A methionine in a loop of the target, a histidine phosphatase family protein, lay at the centre of the binding site, offering its side chain for packing and its backbone for hydrogen bonds. The binder was a 92-residue minibinder. All structures and binding effects described here came from computation, and none was measured.

Target sequence: MGEIILVRHGQANSGAQDEESYDKLSDLGHQQAKWLGAYFAKRENSFDRVISGNLRRHRETAAGLGYADPGIDPRLNEMDYFNLGRALEEVHGVPFPGPDEFADHVPQVMEAWHRAEIMGVETFQSFEDRVIGVLQEAAAPGVRVLCVTSGGVIGMIIRHLLALDPTRMAHILLPIMNTSVHRVHVTPRGPILAGYNAIPHLDHADRAHAVTHY

Starting binder sequence: SEVIPLPKKIEVGKESGIKITLLILMILEGGKYYLIIKGKITDKNGKEKKFVMYLDYDPENKKKTENKIVKLLKHVTREQFKIDVEVKIELL

The predicted pose of the binder on its target:
């Protein structure tokens, strides 16, 4: 049985107002990645392939896990939420969200994007196609693949596996924690979601401060 | 940030029976150019649907942006009205 392990990047620069400023790990993000790397090493998890999105926060997370030279696949990069949020503001008057407003904002973006009422550099369909393309190429019998990516990519994979509508995709991606572990089992009948949003490396009383979502 | 209307020419295939109206705004923010493209599609029955595109823009490579807008317009008409259209655009 093959397995695909999806890891959301560590905490980034969460106060940033644009993608370039956001795209680096915080000190806590680096520590989260190191703790997960130690957890994997202690359990003797071997991965046949390690691939990472091209974003700095992805590459820095992979390095913290112990993989300084992963395969790079830009199809694992996050959606450009900034452009989509601005488009939503223009089409429906929804203000770009502050930190406390993302839970209400993300479902609106996913729904409007799915309906082609908003578009950034890519359509909802093209984002789905590139993400599912990675899932299909990584799914091989007897092969264990580690992917370092972002919450939107993980949410789209789960949407595909569970046939979720765009609002439910938003609901599944919103709680995804930094450095959380998600598992897909590759079976003869196709990929099956086997684990979601696990943080075994952080599930300790003295690491509660390191549980972050944004 | 400065918001500057960007004139354009748009042609839509007449056999589709739809009308596309666009307002294109160029924005300079943080040293980068963006386009906000606000659109309205009206079908032959008068039903109207709206959309907005927010794109990175390179004024020195207008053709690349024109091609992207055409692809996105075809996507919108297909998703909102289930109609494939011929469309051309020129950014002026």
């Amino acid at each position: 049985m093959g397995e695909i392990i999806l890891v959301r990047h560590g905490q980034a620069n969460s106060g940033a107002q644009d993608e370039e400023s956001y795209d680096k790990l915080s000190d806590l993000g680096h520590q989260q990645a190191k703790w997960l790397g130690a957890y994997f090493a202690k359990r003797e998890n071997s991965f046949d392939r390690v691939i990472s999105g091209n974003l700095r926060r992805h590459r820095e997370t992979a390095a913290g896990l112990g993989y300084a030279d992963p395969g790079i696949d830009p199809r694992l990069n996050e959606m450009d939420y900034f452009n989509l949020g601005r488009a939503l503001e223009e089409v429906h008057g929804v203000p770009f969200p502050g930190p406390d407003e993302f839970a209400d904002h993300v479902p609106q973006v996913m729904e409007a994007w799915h309906r082609a009422e908003i578009m950034g550099v890519e359509t909802f369909q093209s984002f789905e196609d590139r993400v599912i393309g990675v899932l299909q190429e990584a799914a091989a019998p007897g092969v264990r693949v580690l992917c370092v990516t972002s919450g939107g990519v993980i949410g789209m994979i789960i949407r595909h596996l569970l046939a979720l509508d765009p609002t439910r995709m938003a609901h599944i991606l919103l709680p995804i924690m930094n450095t959380s572990v998600h598992r897909v089992h590759v079976t003869p009948r196709g990929p099956i979601l086997a684990g979601y949003n696990a943080i075994p490396h952080l599930d300790h009383a003295d690491r509660a401060h390191a549980v972050t979502h944004y | 940030s400065e918001v500057i209307p960007l004139p354009k020419k748009i042609e839509v295939g007449k056999e589709s029976g739809i009308k596309i109206t666009l307002l294109i705004l160029m924005i300079l923010e943080g040293g980068k150019y963006y386009l906000i493209i606000k659109g309205k599609i009206t079908d032959k029955n008068g039903k109207e649907k709206k959309f907005v595109m927010y794109l990175d823009y390179d004024p020195e490579n207008k053709k690349k942006t024109e091609n992207k807008i055409v692809k996105l317009l075809k996507h919108v008409t297909r998703e909102q009205f289930k109609i494939d259209v011929e469309v051309k655009i020129e950014l002026l």

In the starting model, strand 4 of the binder ran along this loop, pairing its backbone with target E117 and M119. Binder F51, M53, L72 and V76 gathered around M119, while binder V52 and Y54 lay against the target helix bearing N83, R86, A87, E90 and V91. Each candidate was made from the working design, the best variant up to that point, and compared with it. All replacements were in the binder.

The first candidate changed V to R at position 3, a loop site where valine had no lasting contact with the target. Computed binding went up sharply, and this became the working design. R3 formed a salt bridge with target E90, probably because its long, positively charged side chain could reach a carboxylate to which valine had nothing to offer.

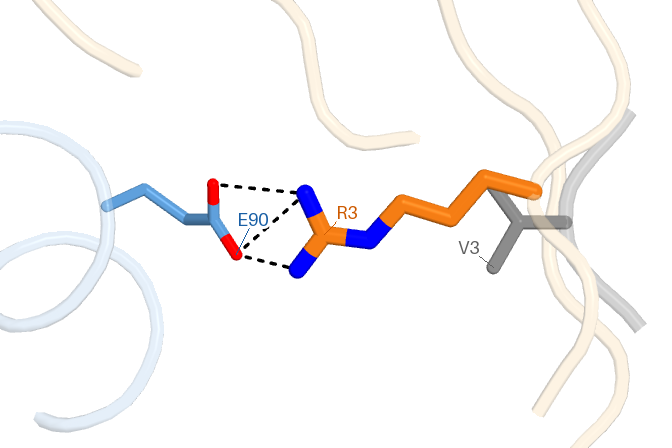
V to R at position 3 beside target E90, with the old side chain in gray, the new one in orange and target residues in blue. Each close-up shows one of several predicted models, with close polar atoms joined by dashes; the text follows the consensus of the predictions, so the two can differ.

Next, T to K at position 42 was combined with M to N at position 53. T42, on strand 3, had no regular partner on the target, whereas M53 rested against target M119. The pair came out far behind in the prediction and was dropped. The binder could not be placed reliably, so its new contacts were unknown. A polar amide may have been a poor neighbour for M119, although the two replacements were not separated.

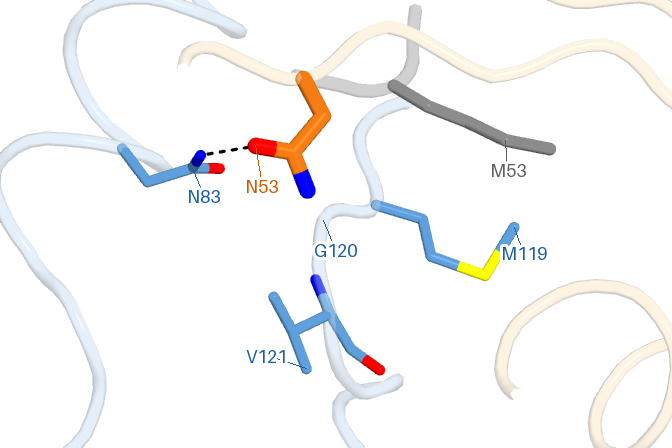
M to N at position 53, with target N83, M119, G120 and V121.

Replacing V with Y at position 52 altered a residue that nestled against target A87, E90 and V91 and shared backbone hydrogen bonds with E117 and M119. This candidate was expected to be a much weaker binder, and valine stayed. Tyrosine preserved the backbone pairing and still met E90 and V91, but lost A87. The space against the helix apparently suited a compact, branched side chain better than a large ring.

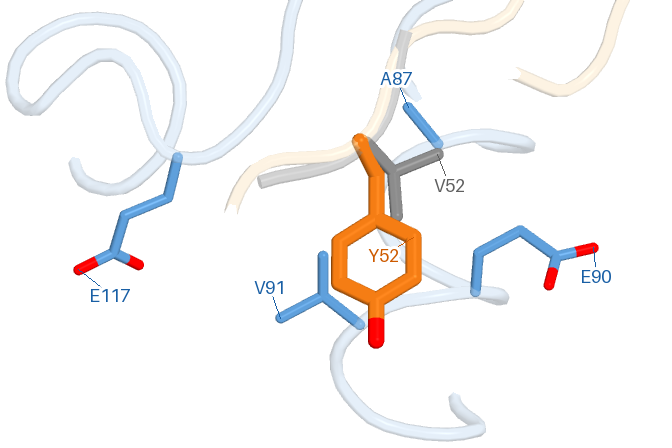
V to Y at position 52, with target A87, E90, V91 and E117.

The same valine changed again when V to N at position 52 accompanied V to T at position 76, a helix 1 site touching target M119. Computed binding fell steeply, and neither replacement was kept. No dependable model of the complex emerged. Both replacements added polarity with little change in size, which suggested that at least one site needed a nonpolar surface.

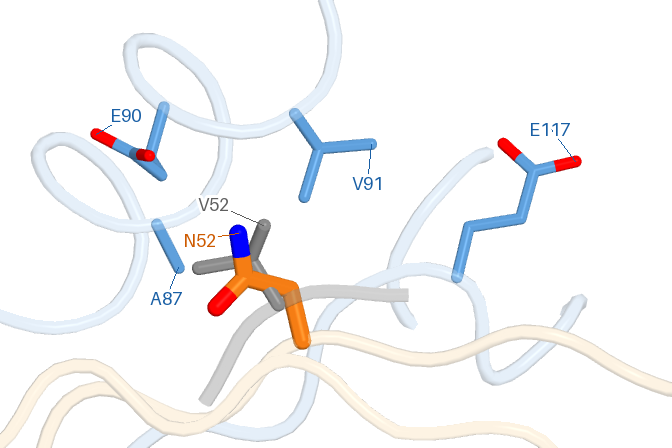
V to N at position 52, with target A87, E90, V91 and E117.

Another candidate joined V to W at position 52, against the target helix, with Q to K at position 80, where glutamine hydrogen-bonded to the backbone of target A116. The combination was predicted to be very harmful and was set aside. Its position on the target was uncertain. Crowding by tryptophan would agree with the tyrosine result, but the lysine may also have contributed.

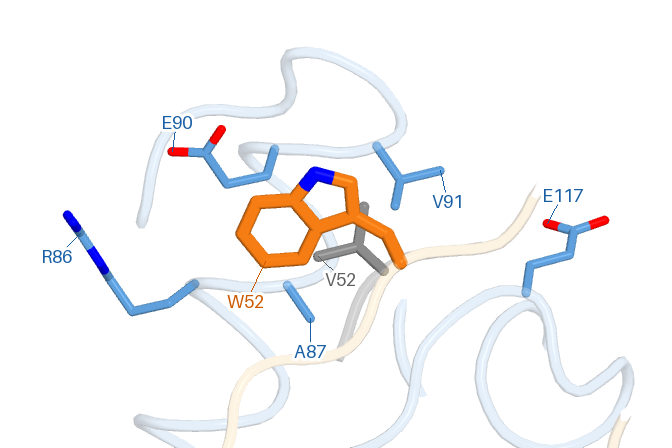
V to W at position 52, with target R86, A87, E90, V91 and E117.

R to G at position 3 was then paired with D to R at position 56. R3 had bridged to target E90, while D56, on strand 4, hydrogen-bonded to target N83 and sat near the like charge of target D80. The candidate came out behind in the prediction and was not retained. Neither new residue held a target contact. Elsewhere, binder E29 gained a salt bridge with target R86, and binder F51 parted from M119. Arginine did not pair with D80, so two polar interactions seem to have been given up for too little return.

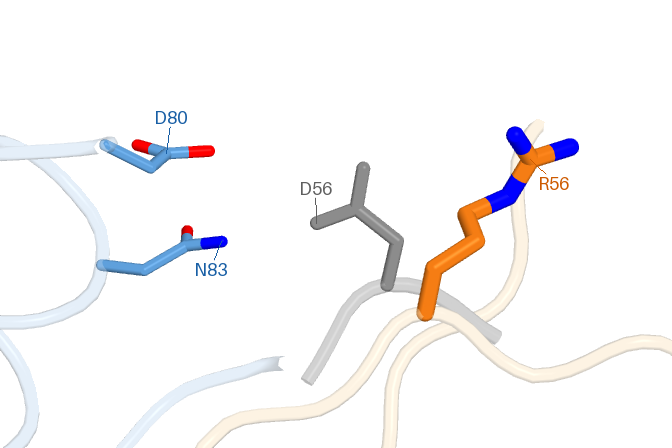
D to R at position 56, with target D80 and N83.

A related candidate carried R to A at position 3 and D to K at position 56, again replacing the partners of target E90 and N83. Computed binding went down, leaving the working design in place. Neither alanine nor lysine engaged the target consistently, and the missing salt bridge, the missing hydrogen bond or both were the likely cause.

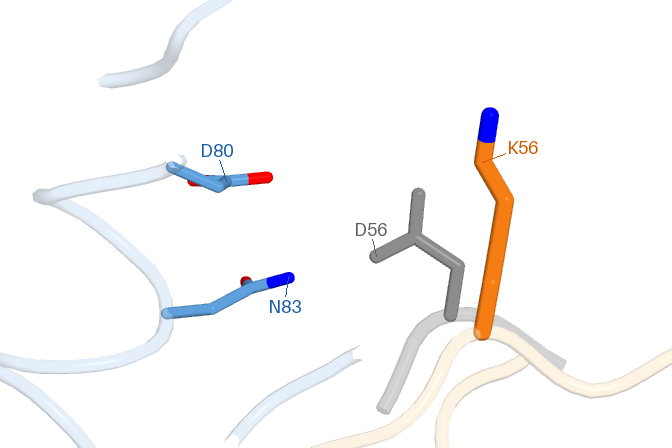
D to K at position 56, with target D80 and N83.

On its own, R to D at position 3 reversed the charge of the residue paired with target E90. It was predicted to be harmful, and R3 was retained. Aspartate found no stable partner, and binder L55 lost its contact with target G120. Repulsion was not needed as an explanation: like valine, glycine and alanine, aspartate could not supply the salt bridge, which was probably what mattered.

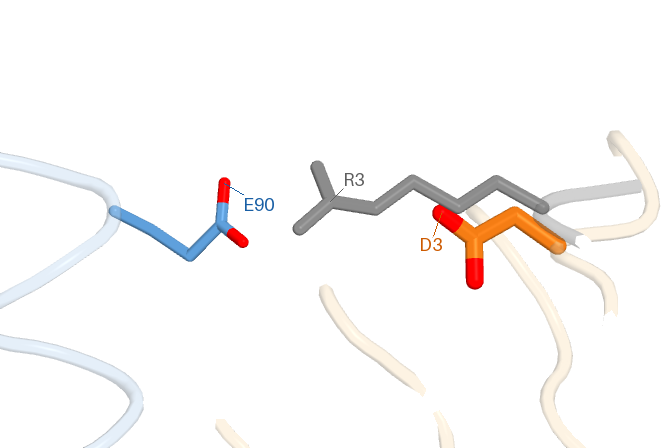
R to D at position 3, with target E90.

L to V at position 6 came together with Y to M at position 34. L6 lay in a loop without a settled target contact, and Y34, on strand 3, only grazed target N83. The candidate was expected to be a stronger binder, and both replacements were carried forward. V6 remained unengaged, while M34 brushed N83 and R86. Binder E29 gained a salt bridge with R86, and binder I36 moved off target E90. A flexible methionine may have made room for that bridge, but these contacts did not clearly explain the gain.

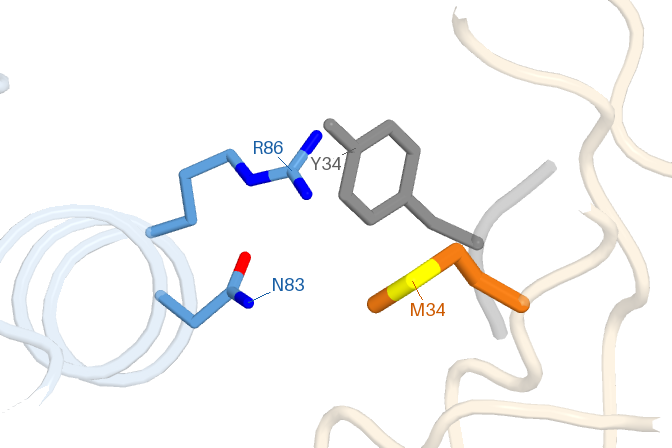
Y to M at position 34, with target N83 and R86.

The following candidate changed F to R at position 51 and L to H at position 72. In the working design, F51 leaned on target E117, and L72 lightly touched target M119, G120 and T123. It came out far behind in the prediction and was discarded. R51 kept the E117 contact and hydrogen-bonded to the backbone of target A116, while H72 lay against A116 and M119. Along binder helix 1, however, V76 lost M119, E79 lost A116, and Q80 switched its hydrogen bond from the backbone of A116 to that of R115. Added polarity around the target methionine may have unsettled this helix.

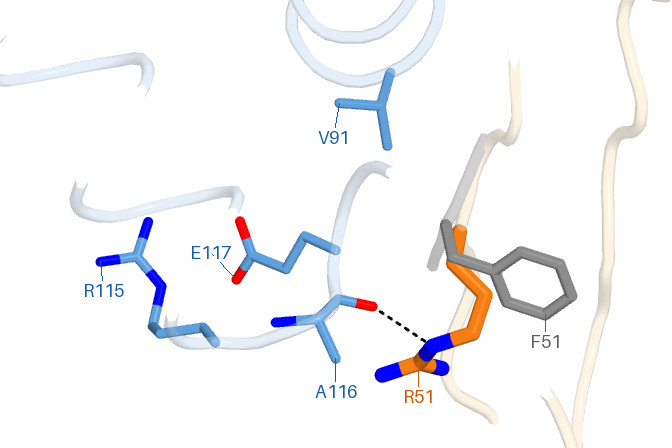
F to R at position 51, with target V91, R115, A116 and E117.

Two replacements in helix 1 followed, K to I at position 68 and H to N at position 75. K68 had hydrogen-bonded to the backbone of target V121, and H75 had rested on target T123. Computed binding went up, and the pair entered the working design. I68 packed against V121, and N75 hydrogen-bonded to target S126. Binder I36 and K38 also settled against target E90, and binder K49 bonded to the backbone of target R115, although the E79 contact and Q80 hydrogen bond with target A116 were lost. Matching isoleucine with a valine and an amide with a serine could each have helped.

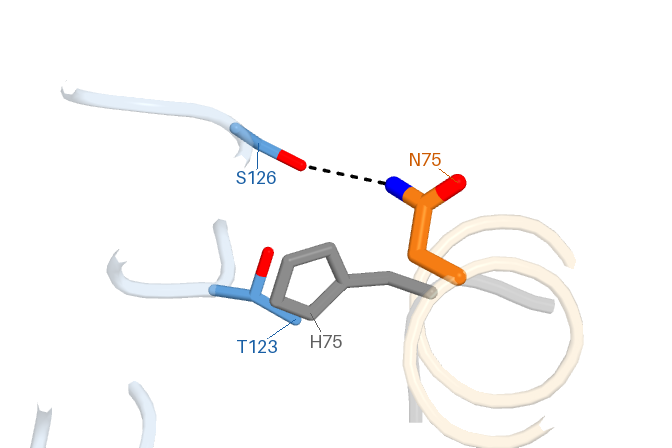
H to N at position 75, with target T123 and S126 and the old binder laid onto the new pose.

K to F at position 50 was tested with N to L at position 75. K50 only skimmed target A116 and E117, and N75 held the hydrogen bond to S126. The pair was predicted to be harmless but offered no gain, so it was not adopted. F50 stayed as peripheral as the lysine, while L75 lay against target T123. That packing may have compensated for the lost hydrogen bond.

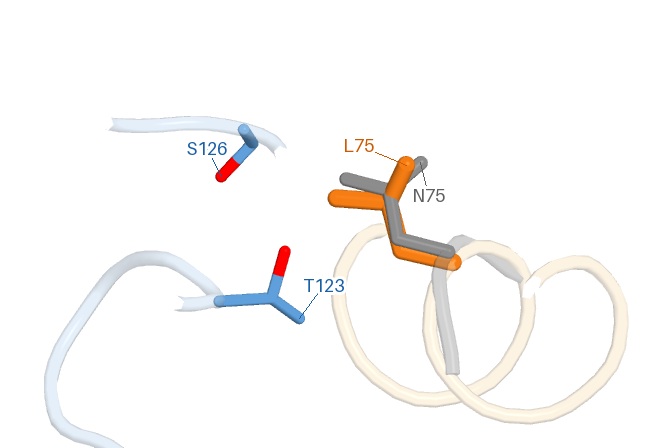
N to L at position 75, with target T123 and S126.

Y to R at position 54 was coupled with L to I at position 91. Y54 stretched across target N83, R86 and A87 and paired its backbone with M119, whereas binder L91, on strand 5, had no persistent contact. Computed binding stayed about level, and the working design was unchanged. R54 kept all those interactions despite approaching the positive charge of R86, and I91 gained none. The long hydrocarbon stem of arginine plausibly stood in for the ring.

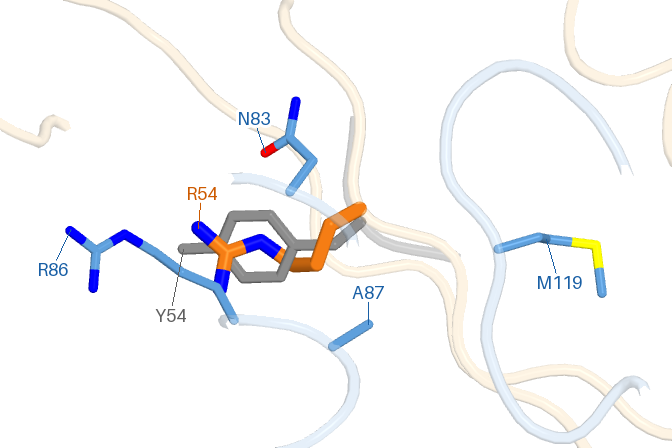
Y to R at position 54, with target N83, R86, A87 and M119.

A further candidate combined M to F at position 53 with N to S at position 75, replacing partners of target M119 and S126, respectively. It was expected to be a weaker binder and was passed over. F53 still met M119, but S75 scarcely reached T123 or S126, and binder I68 lost contact with target V121. Serine may have been too short to bond or pack here, or the rigid ring may have shifted its neighbours.

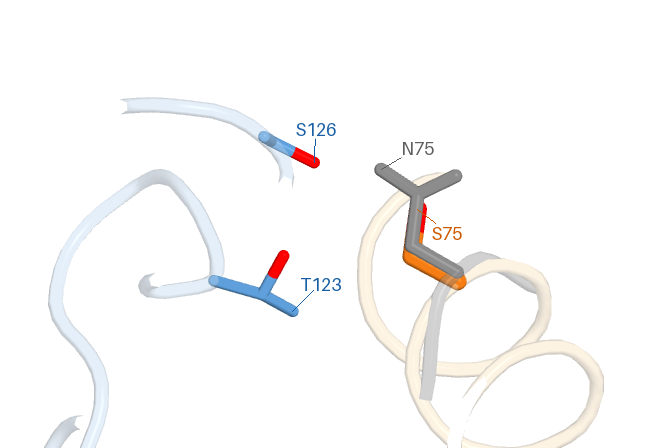
N to S at position 75, with target T123 and S126.

M to T at position 34 shortened a side chain that made only glancing contact with target N83. The candidate came out about even in the prediction, and M34 stayed. Threonine lightly touched N83 and R86. Binder Y54 gained packing and a hydrogen bond with target E90 as binder I36 withdrew from it, changes that may have offset one another.

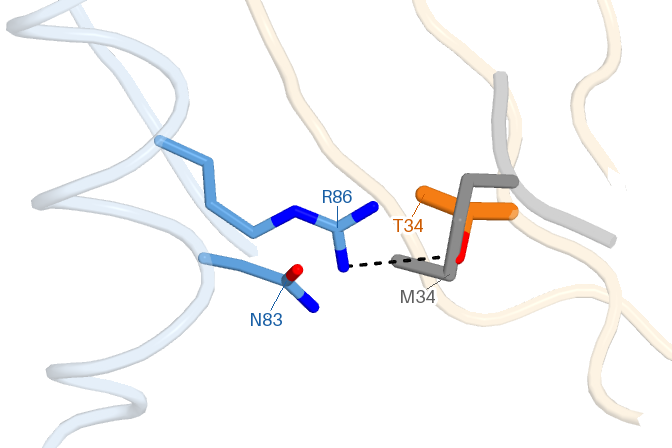
M to T at position 34, with target N83 and R86.

F to N at position 51 replaced a ring that now lay against both target E117 and M119. This was predicted to be harmless, though without a benefit it was not carried forward. Asparagine maintained both contacts, implying that the position needed neither an aromatic nor a nonpolar side chain. The earlier loss with R51 and H72 therefore more likely reflected the histidine, or something particular to arginine.

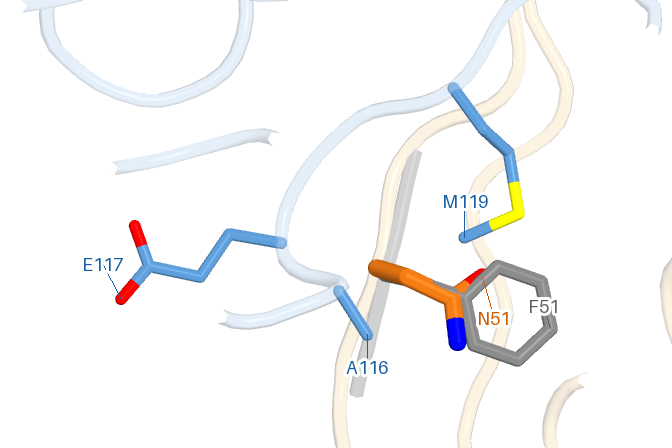
F to N at position 51, with target A116, E117 and M119.

M to L at position 53 was combined with L to H at position 72. Both original residues touched target M119, and L72 by now also met V121 and E122. Computed binding dropped markedly, and the candidate was rejected. The new side chains preserved those contacts, and H72 added a hydrogen bond to the V121 backbone. On binder strand 4, however, Y54 lost its backbone pairing with M119, L55 left G120, and D56 lost its hydrogen bond to N83. A changed fit around the methionine may have loosened this part of the strand, with either replacement possibly responsible.

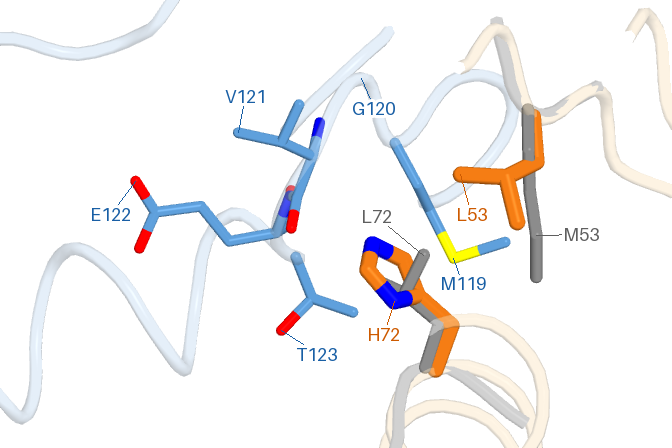
M to L at position 53 and L to H at position 72, with target M119, G120, V121, E122 and T123.

V to I at position 6 slightly enlarged a loop residue that had no regular target contact. Computed binding was essentially unchanged, and V6 remained. Isoleucine did not engage the target either, which probably accounted for the lack of effect.

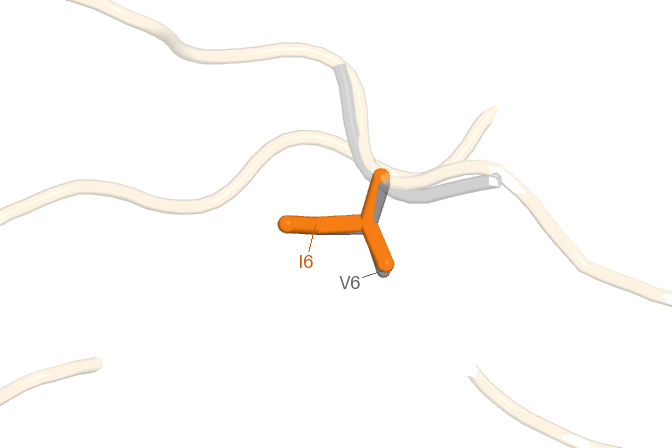
V to I at position 6, with no target residue close enough to be drawn.

The best design overall carried V to R at position 3, L to V at position 6, Y to M at position 34, K to I at position 68 and H to N at position 75. It was expected to be a much stronger binder than the start, and its interface was modelled with confidence.

Final binder sequence: SERIPVPKKIEVGKESGIKITLLILMILEGGKYMLIIKGKITDKNGKEKKFVMYLDYDPENKKKTENIIVKLLKNVTREQFKIDVEVKIELL

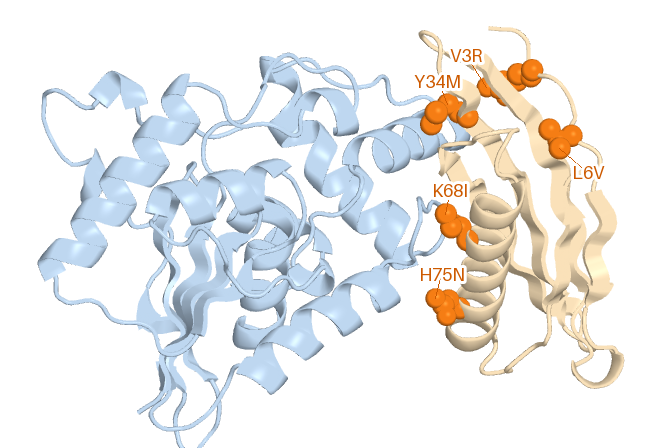
The whole final complex, with the target in pale blue, the binder in pale orange and the side chains that differ from the start as orange spheres.

For this target, the predictions favored a binder strand paired with the backbone of E117 and M119, with a compact, nonpolar valine at position 52 facing target A87, E90 and V91. They also favored arginine at binder position 3, within reach of E90. Around target M119, the preferred designs kept nonpolar M53, L72 and V76, although these were only ever replaced in combinations. Paired replacements likewise supported D56 beside target N83, a nonpolar I68 against target V121, and a side chain at position 75 able to bond with target S126 or, as leucine did, pack against T123. Binder positions 6, 34, 50, 51 and 54 each tolerated an alternative. The predictions argued against large rings at position 52, against giving up the salt bridge from position 3, and, less directly, against polar side chains at positions 52, 53, 72 and 76.